A minibinder for an ArsR-type domain, step by step

A methionine juts from a helix of our target, a Terrabacteria group protein containing an ArsR-type helix-turn-helix domain. With a nearby proline and leucine it forms a greasy patch, bordered by positively charged arginines. All structures and binding effects described here come from computation, not from experiment.

Target sequence: MTRPTGDDLVEVLAALANPLRLRIVATLAGGRDYVSHLAREIGISRPLLHMHLQRLEAAGLVVGTLELSADGKAMKYYEVAEFDVRLTASTLAEAAQTLTDPEKGPGRKERS

Starting binder, 83 residues: MSFFKRFLFLGEDDYEEAAAYFLEEVKYYTPEEVEEAADYAIADGELASLKYMLAFAYAYPPSMFPEYRRRVRARIRELERQQ

Computed backbone of the complex, before any changes:
């Protein structure tokens, strides 16, 4: 990811608007890691880490894969995805041109 | 003992003090994120994780997350009866 749409950029920025998620990405930038070890490295519970990883993966910043170790144990590994996003006034203006307007939800009454 | 495993020993009188650990962090979470993490903790069924998430909830006003608190407590009691 190098030139996200405006909507994608908003999702990326929202995913990084938590200091722990920034630390998780930074830790994984130093090398892929499995969930149990990563939780201990960050100092949080596995359930909280799962929530964070879900937000990062949904934004396209990390990728999770299931692997079998040599002794047959299933391990969920995470690594940073390929992304390089430049934030400048001009790239933000370009991204903004692709923002979608949230339409009013289906709660409007149906009329012919 | 890892910081995370210390939560295993929390009893009901300990959560308000333990919540102080999370006061600087709760402002970075939406309610939906907090409830999702609790759902993962309930499904995982690990006692220390559940107590961690209950202490985390105590950093919020007592009126917030009543269903979350109830479900997490119920799961904790279930696991403690099995030990």
């Amino acid at each position: 990811m190098t030139r996200p749409t405006g909507d994608d950029l908003v999702e990326v920025l929202a995913a990084l608007a938590n200091p722990l998620r920034l630390r998780i990405v930074a830790t994984l930038a130093g090398g892929r890691d499995y969930v149990s070890h990563l939780a201990r490295e960050i100092g949080i519970s596995r359930p909280l880490l799962h929530m964070h990883l879900q937000r990062l993966e949904a934004a396209g910043l990390v990728v999770g894969t299931l692997e079998l170790s040599a002794d047959g144990k299933a391990m969920k590994y995470y690594e940073v995805a390929e992304f390089d996003v430049r934030l400048t006034a001009s790239t933000l203006a370009e991204a903004a041109q692709t923002l979608t307007d949230p339409e009013k939800g289906p709660g409007r009454k149906e009329r012919s | 003992m890892s910081f995370f495993k210390r939560f295993l020993f929390l009893g009901e009188d300990d959560y308000e003090e333990a919540a102080a650990y999370f006061l600087e962090e709760v402002k970075y979470y939406t309610p939906e994120e907090v409830e999702e993490a609790a759902d993962y903790a309930i499904a995982d069924g690990e006692l220390a994780s559940l107590k961690y998430m209950l202490a985390f909830a105590y950093a919020y006003p007592p009126s917030m997350f009543p269903e979350y608190r109830r479900r997490v407590r119920a799961r904790i009691r279930e696991l403690e009866r099995q030990q």

The binder lays its third helix across the patch, covering target Pro47, Leu48 and Met51 while its acidic side chains reach target Arg21, Arg46 and Arg55. Each step applies mutations to the best binder so far, called the reference. Mutations always refer to the binder.

Step 1. What does p.Tyr40Ser + p.Ser49Ile do? Binder Tyr40 lies against target Pro47, His50 and Met51, and binder Ser49 also meets that proline.

Result: The variant is predicted to bind far more weakly, and no reliable binding pose emerges. Serine probably leaves bare the surface that the ring covers, though isoleucine could also crowd the proline.

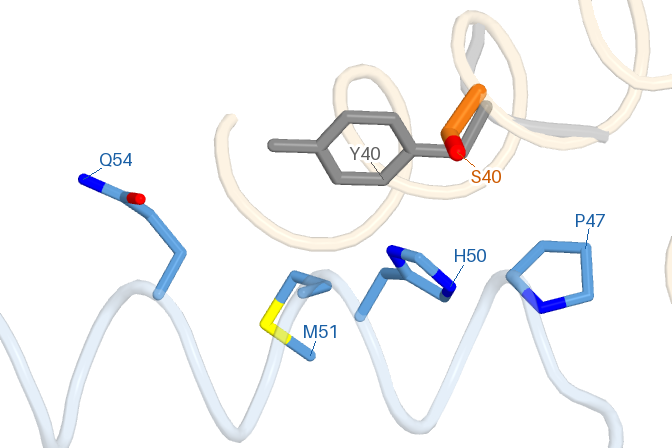
Binder p.Tyr40Ser beside target Pro47, His50, Met51 and Gln54, with the old side chain gray, the new one orange and target residues blue. In every panel, a dashed line is a polar contact in that particular model; the text counts only contacts that most of the models share.

Step 2. What about p.Ala57Ile + p.Ser63Gly? Neither original residue, in the fourth helix and a loop respectively, keeps contact with the target.

Result: The pair is expected to reduce affinity sharply, leaving the binder's placement uncertain. The contacts do not explain why.

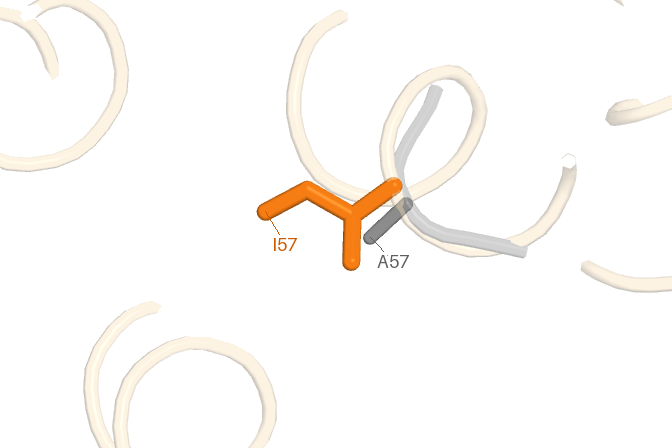
Binder p.Ala57Ile, with no target residue close enough to draw.

Step 3. How does p.Phe4Thr + p.Ala37Gln + p.Tyr40Ile fare? Binder Phe4 rests on target Ser45, while binder Ala37 and Tyr40 cover the central patch.

Result: These mutations are predicted to impair binding severely, with no convincing complex. Losing aromatic rings and pushing a polar glutamine against target Leu48 and Met51 may both contribute.

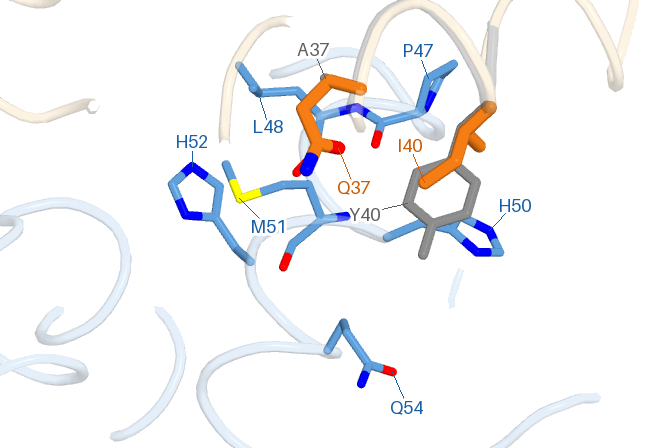
Binder p.Ala37Gln + p.Tyr40Ile near target Pro47, Leu48, His50 and Met51.

Step 4. What follows from p.Tyr28Leu + p.Glu33Asp + p.Tyr52Asp? Binder Tyr28 meets target Asn18 and Pro19, binder Glu33 forms salt bridges with target Arg21 and Arg55, and binder Tyr52 covers target Ser45 and Leu48.

Result: Much weaker binding is predicted, and the pose is unresolved. Aspartate keeps glutamate's charge but is a carbon shorter, so it may miss the arginines. The lost tyrosines are equally plausible causes.

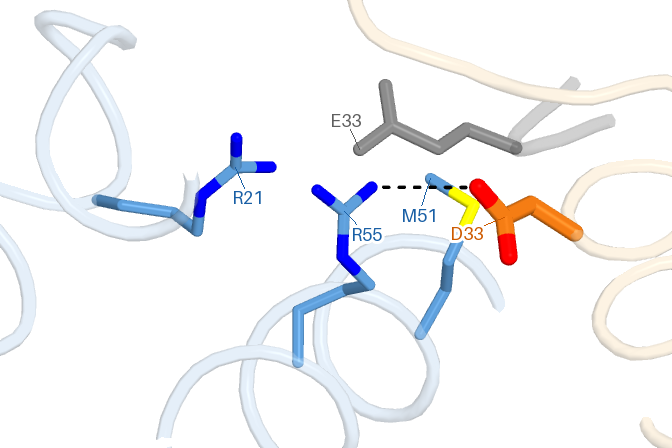
Binder p.Glu33Asp with target Arg21, Met51 and Arg55.

Step 5. What happens with p.Gly11Lys + p.Phe56Ile? Binder Gly11, in a loop, and Phe56, in the fourth helix, have no lasting target contacts.

Result: This pair is predicted to improve binding, and the variant becomes the reference. Binder Ile56 grazes target Leu48, and elsewhere binder Glu25 now rests against target Leu20. The binder may settle a little differently, though neither mutation can be credited alone.

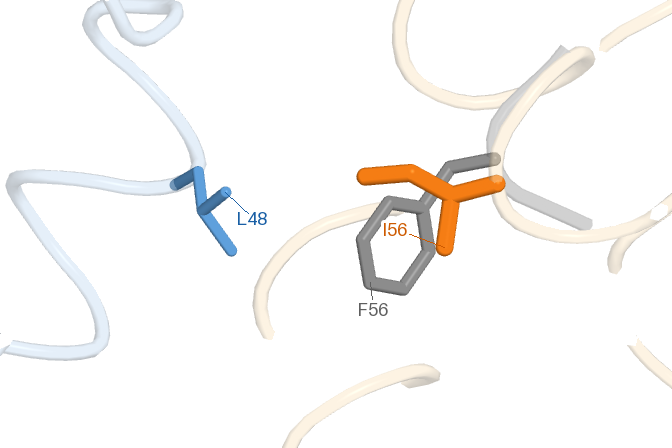
Binder p.Phe56Ile beside target Leu48.

Step 6. What is the effect of p.Glu32Arg + p.Asp44Thr? Binder Glu32 just brushes target Arg55, while binder Asp44 forms a salt bridge with target Arg46.

Result: The change is expected to reduce affinity greatly, and no dependable pose is found. Removing acids from both ends of the third helix, and adding a positive charge, likely spoils its match to the target's arginines.

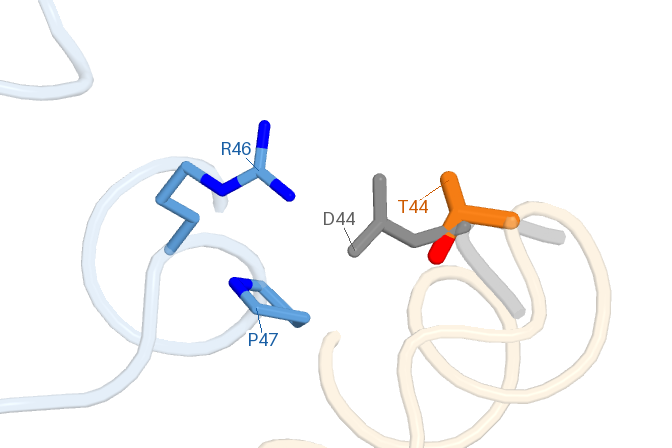
Binder p.Asp44Thr with target Arg46 and Pro47.

Step 7. How about p.Ala37Met + p.Tyr52Gln? Binder Ala37 nestles against target Leu48 and Met51, and binder Tyr52 against target Ile44, Ser45 and Leu48.

Result: This design is predicted to bind much more weakly, without a clear docking position. Methionine is hydrophobic but may be too long for alanine's space, and glutamine lacks tyrosine's broad packing face.

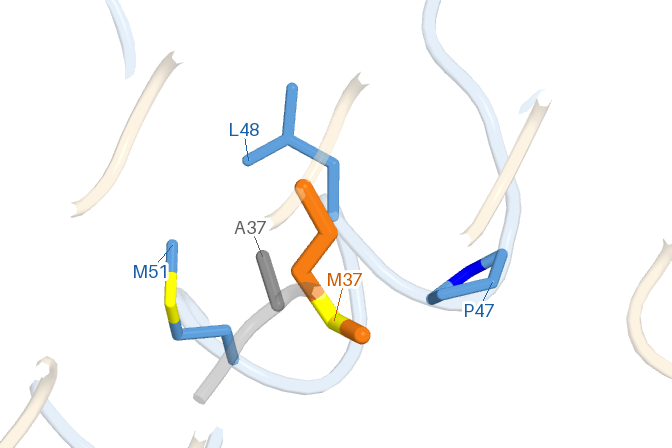
Binder p.Ala37Met among target Pro47, Leu48 and Met51.

Step 8. What does p.Glu32Phe + p.Glu33Gln bring? Binder Glu32 skims target Arg55, while its neighbor pairs with target Arg21 and Arg55 and leans on Met51.

Result: Predicted affinity falls steeply, and the complex cannot be modelled with confidence. Glutamine has glutamate's reach without its charge, so lost salt bridges are a likely factor.

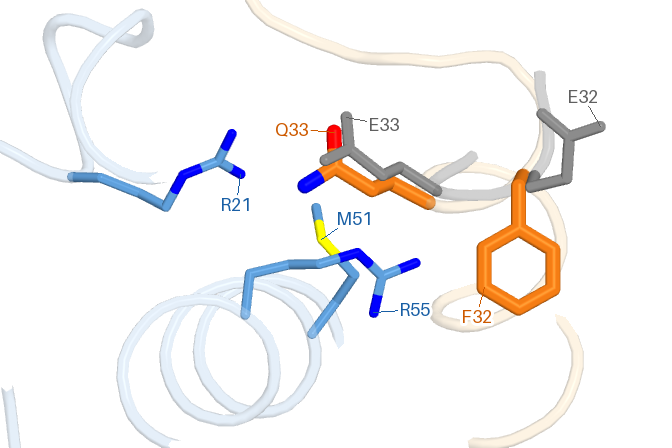
Binder p.Glu32Phe + p.Glu33Gln near target Arg21, Met51 and Arg55.

Step 9. And p.Glu33Gln + p.Ile56Glu? This alters the same arginine-paired glutamate, along with the isoleucine that lightly touches target Leu48.

Result: The combination is predicted to impair binding heavily, with no trustworthy pose. An acid beside a leucine presumably cannot stand in for one between arginines, and may carry its own cost.

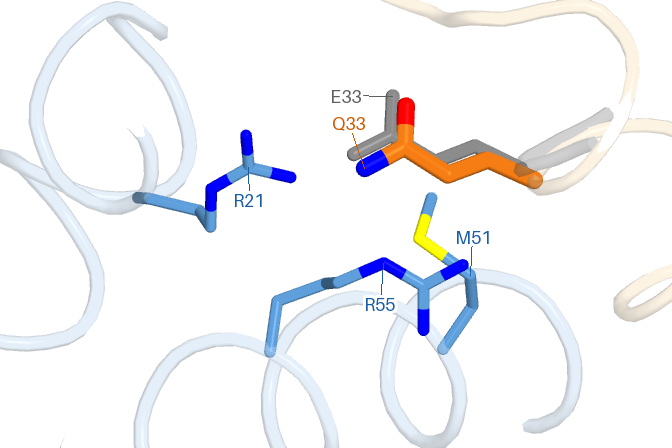
Binder p.Glu33Gln facing target Arg21, Met51 and Arg55.

Step 10. What comes of p.Ser2Lys + p.Glu32Lys? Binder Ser2 has no regular target partner, and binder Glu32 only grazes target Arg55.

Result: The variant is predicted to bind far more weakly, and its placement is unclear. So little direct contact is at stake that electrostatics may be responsible, with an acid near that arginine replaced by a like charge.

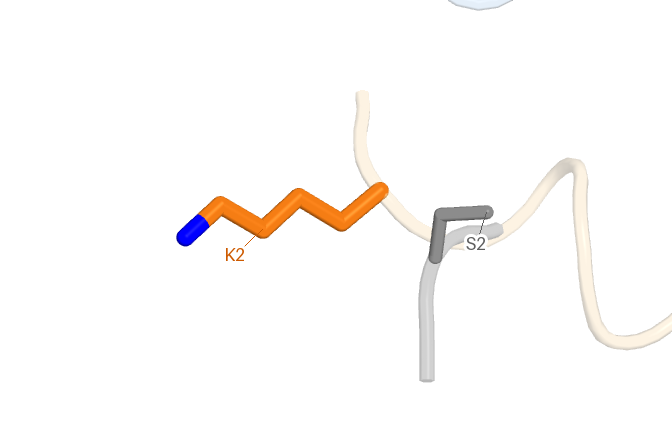
Binder p.Ser2Lys, with no target residue in drawing range.

Step 11. Where does p.Phe3Asn + p.Tyr28Arg + p.Glu33Asp lead? Binder Phe3 brushes target Gly43, binder Tyr28 sits on target Asn18 and Pro19, and binder Glu33 links target Arg21 and Arg55.

Result: The trio is expected to reduce affinity drastically, giving no credible pose. The shorter acid is again a suspect, as is the loss of ring packing on the proline.

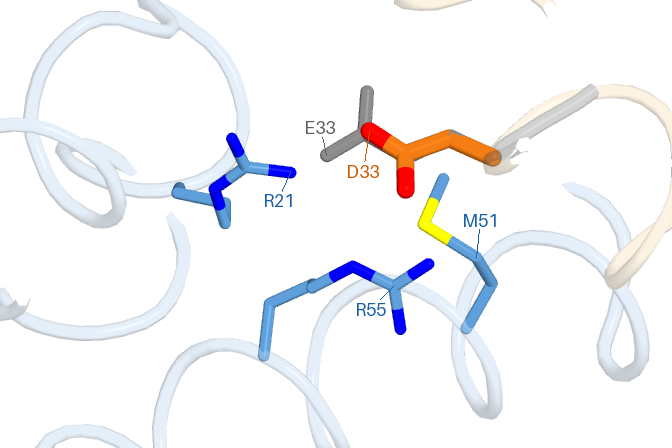
Binder p.Glu33Asp beside target Arg21, Met51 and Arg55.

Step 12. What does p.Ala20Lys + p.Met64Arg do? Binder Ala20, in the second helix, and Met64, in a loop, make no consistent contact with the target.

Result: The new design is predicted to bind more tightly and takes over as the reference. Neither new side chain engages the target, so the contacts leave this gain unexplained.

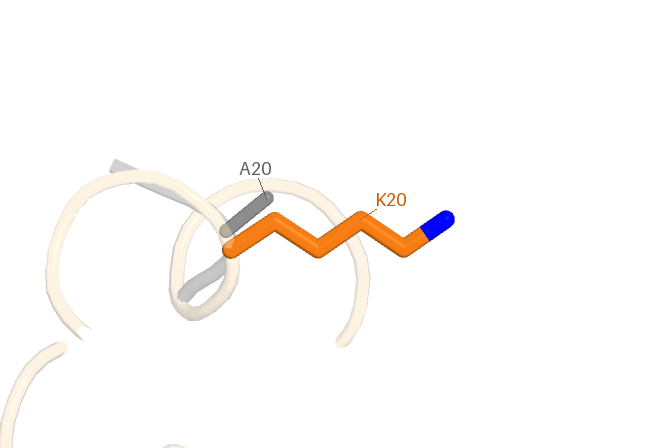
Binder p.Ala20Lys, with no target residue near enough to show.

Step 13. How does p.Lys20Ala + p.Glu46Asp + p.Ala57Ile fare? Binder Lys20 and Ala57 lack steady target partners. Binder Glu46, initially salt-bridged to target Arg46, by now only brushes it.

Result: This set is expected to enhance affinity and is carried forward as the reference. None of the new residues holds a target contact, but binder Asp44 gains packing against target Pro47, perhaps because the neighboring loop adjusts. Binder Lys20 appears dispensable, and Ile57, also tried in step 2, is tolerated here.

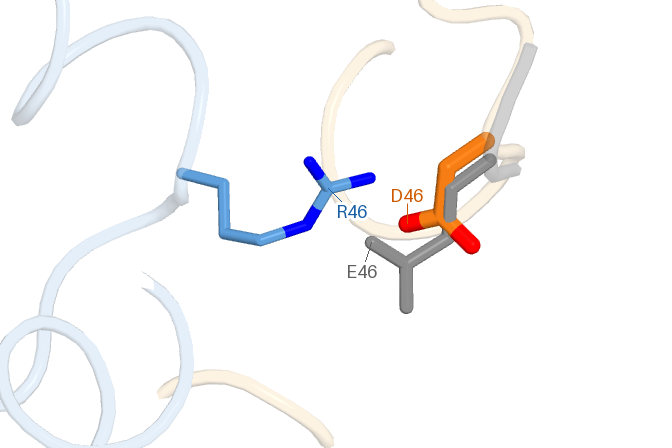
Binder p.Glu46Asp with target Arg46.

Step 14. What about p.Phe3Asn + p.Glu33Tyr? Binder Phe3 skims target Gly43, and binder Glu33 still holds target Arg21 and Arg55.

Result: These mutations are predicted to impair binding greatly. The binder adopts a different pose, its Tyr33 against target His50, Met51 and Gln54 and its Asn3 without a steady partner. The new packing apparently cannot make up for the lost salt bridges.

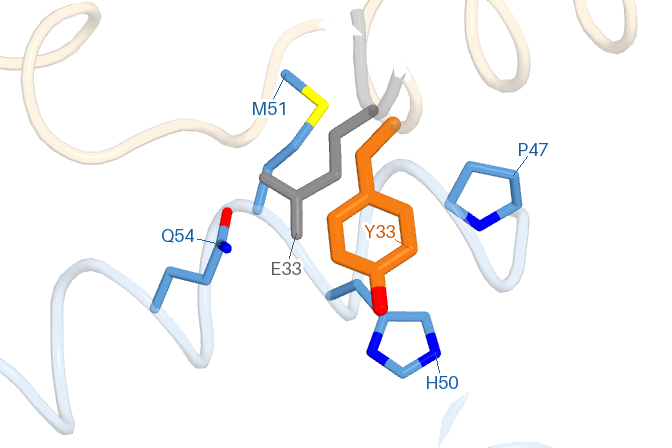
Binder p.Glu33Tyr with target Pro47, His50, Met51 and Gln54.

Step 15. What happens with p.Phe3Leu + p.Phe4Gly + p.Glu33Asp? Binder Phe3 and Glu33 have the contacts just described, and binder Phe4 covers target Ile44 and Ser45.

Result: Binding is predicted to be much weaker, with no settled pose. Glycine removes the packing side chain and may loosen the first helix, while aspartate may again fall short.

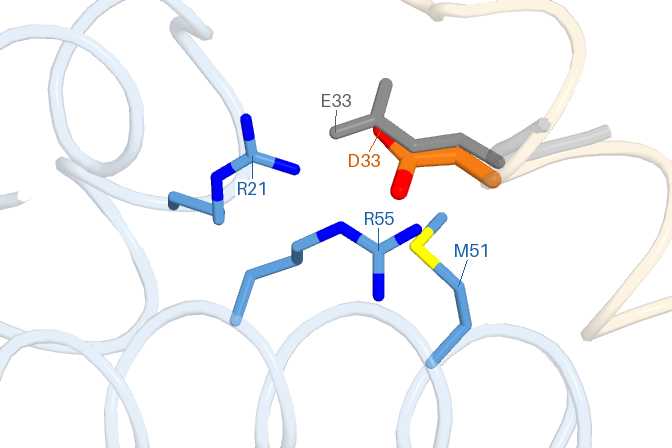
Binder p.Glu33Asp near target Arg21, Met51 and Arg55.

Step 16. What is the effect of p.Glu36Asp + p.Ala37Phe? Binder Glu36 forms a salt bridge with target Arg55, and binder Ala37 fits against target Leu48 and Met51.

Result: The pair is expected to reduce affinity severely, and no reliable arrangement emerges. Like glutamine and methionine earlier, phenylalanine may overfill alanine's space, though the shortened acid could matter too.

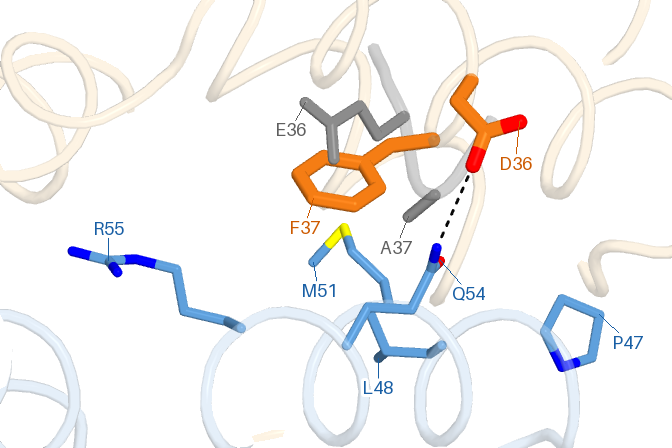
Binder p.Glu36Asp + p.Ala37Phe beside target Leu48, Met51 and Arg55.

Step 17. What does p.Tyr28Asn + p.Glu32Tyr bring? Binder Tyr28 lies on target Asn18 and Pro19, with a backbone hydrogen bond to the former, while binder Glu32 grazes target Arg55.

Result: The variant is predicted to bind far more weakly. It docks differently, with a backbone hydrogen bond between binder Asn28 and target Arg46 and no lasting contact for binder Tyr32. The original residues may help orient the binder.

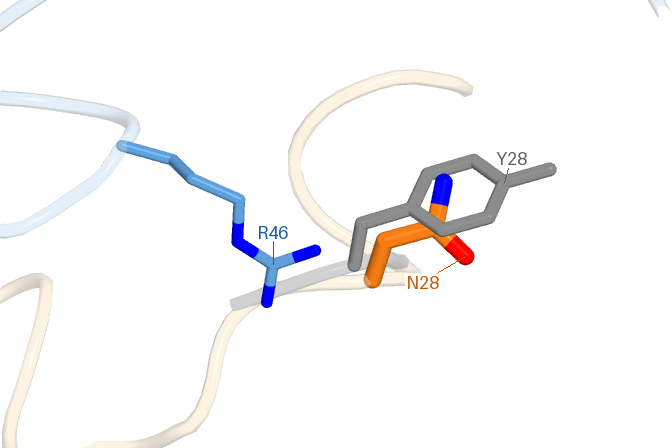
Binder p.Tyr28Asn with target Arg46.

Step 18. How about p.Tyr28Glu + p.Tyr40His? The first tyrosine covers target Asn18 and Pro19, the second target Pro47, His50 and Met51.

Result: Together they are predicted to impair binding sharply. In an altered pose, binder Glu28 makes a salt bridge and a backbone hydrogen bond with target Arg46, and binder His40 meets target Leu48. These attractive-looking contacts probably cannot replace the tyrosines' packing.

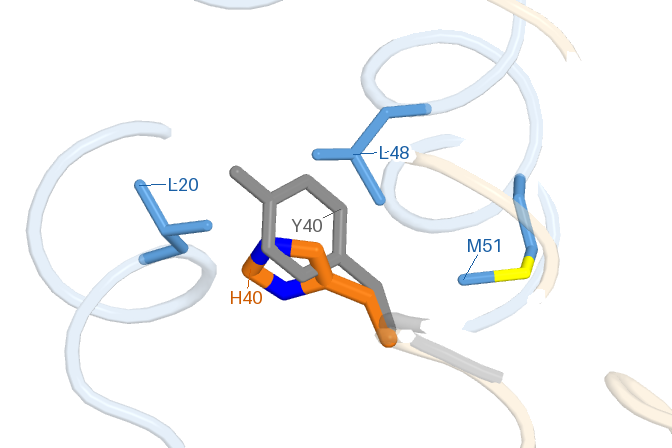
Binder p.Tyr40His with target Leu20, Leu48 and Met51.

The best design is the reference from step 13, carrying p.Gly11Lys + p.Glu46Asp + p.Phe56Ile + p.Ala57Ile + p.Met64Arg. It is predicted to bind far more tightly than the starting binder, with a confidently modelled interface.

Final sequence: MSFFKRFLFLKEDDYEEAAAYFLEEVKYYTPEEVEEAADYAIADGDLASLKYMLAIIYAYPPSRFPEYRRRVRARIRELERQQ

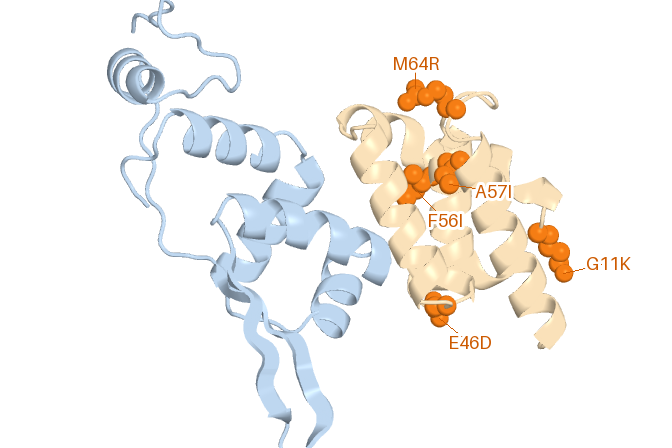
The final complex, with the target pale blue, the binder pale orange and side chains that differ from the start as orange spheres.

What does this target want? The predictions favor a snug hydrophobic center flanked by acids. On the binder, that means small Ala37 against target Leu48 and Met51, small Ala41 and Ser49 against target Pro47, and a broad Tyr40 ring across the patch. Aromatics fill out the edges: binder Tyr28 on target Asn18 and Pro19, binder Tyr29 hydrogen-bonded to target His52, and binder Phe4 and Tyr52 on target Ile44 and Ser45.

For the charged border, the predictions favor a full-length glutamate at binder position 33 to reach target Arg21 and Arg55, supported by binder Glu36 at target Arg55 and binder Asp44 at target Arg46. They disfavor shortening or neutralizing binder Glu33, replacing its neighbor Glu32, enlarging Ala37 or stripping away the interface rings. Because mutations always come in groups here, these preferences are inferences. Every predicted gain leaves the core contact residues in place and changes positions at or beyond the rim of the interface.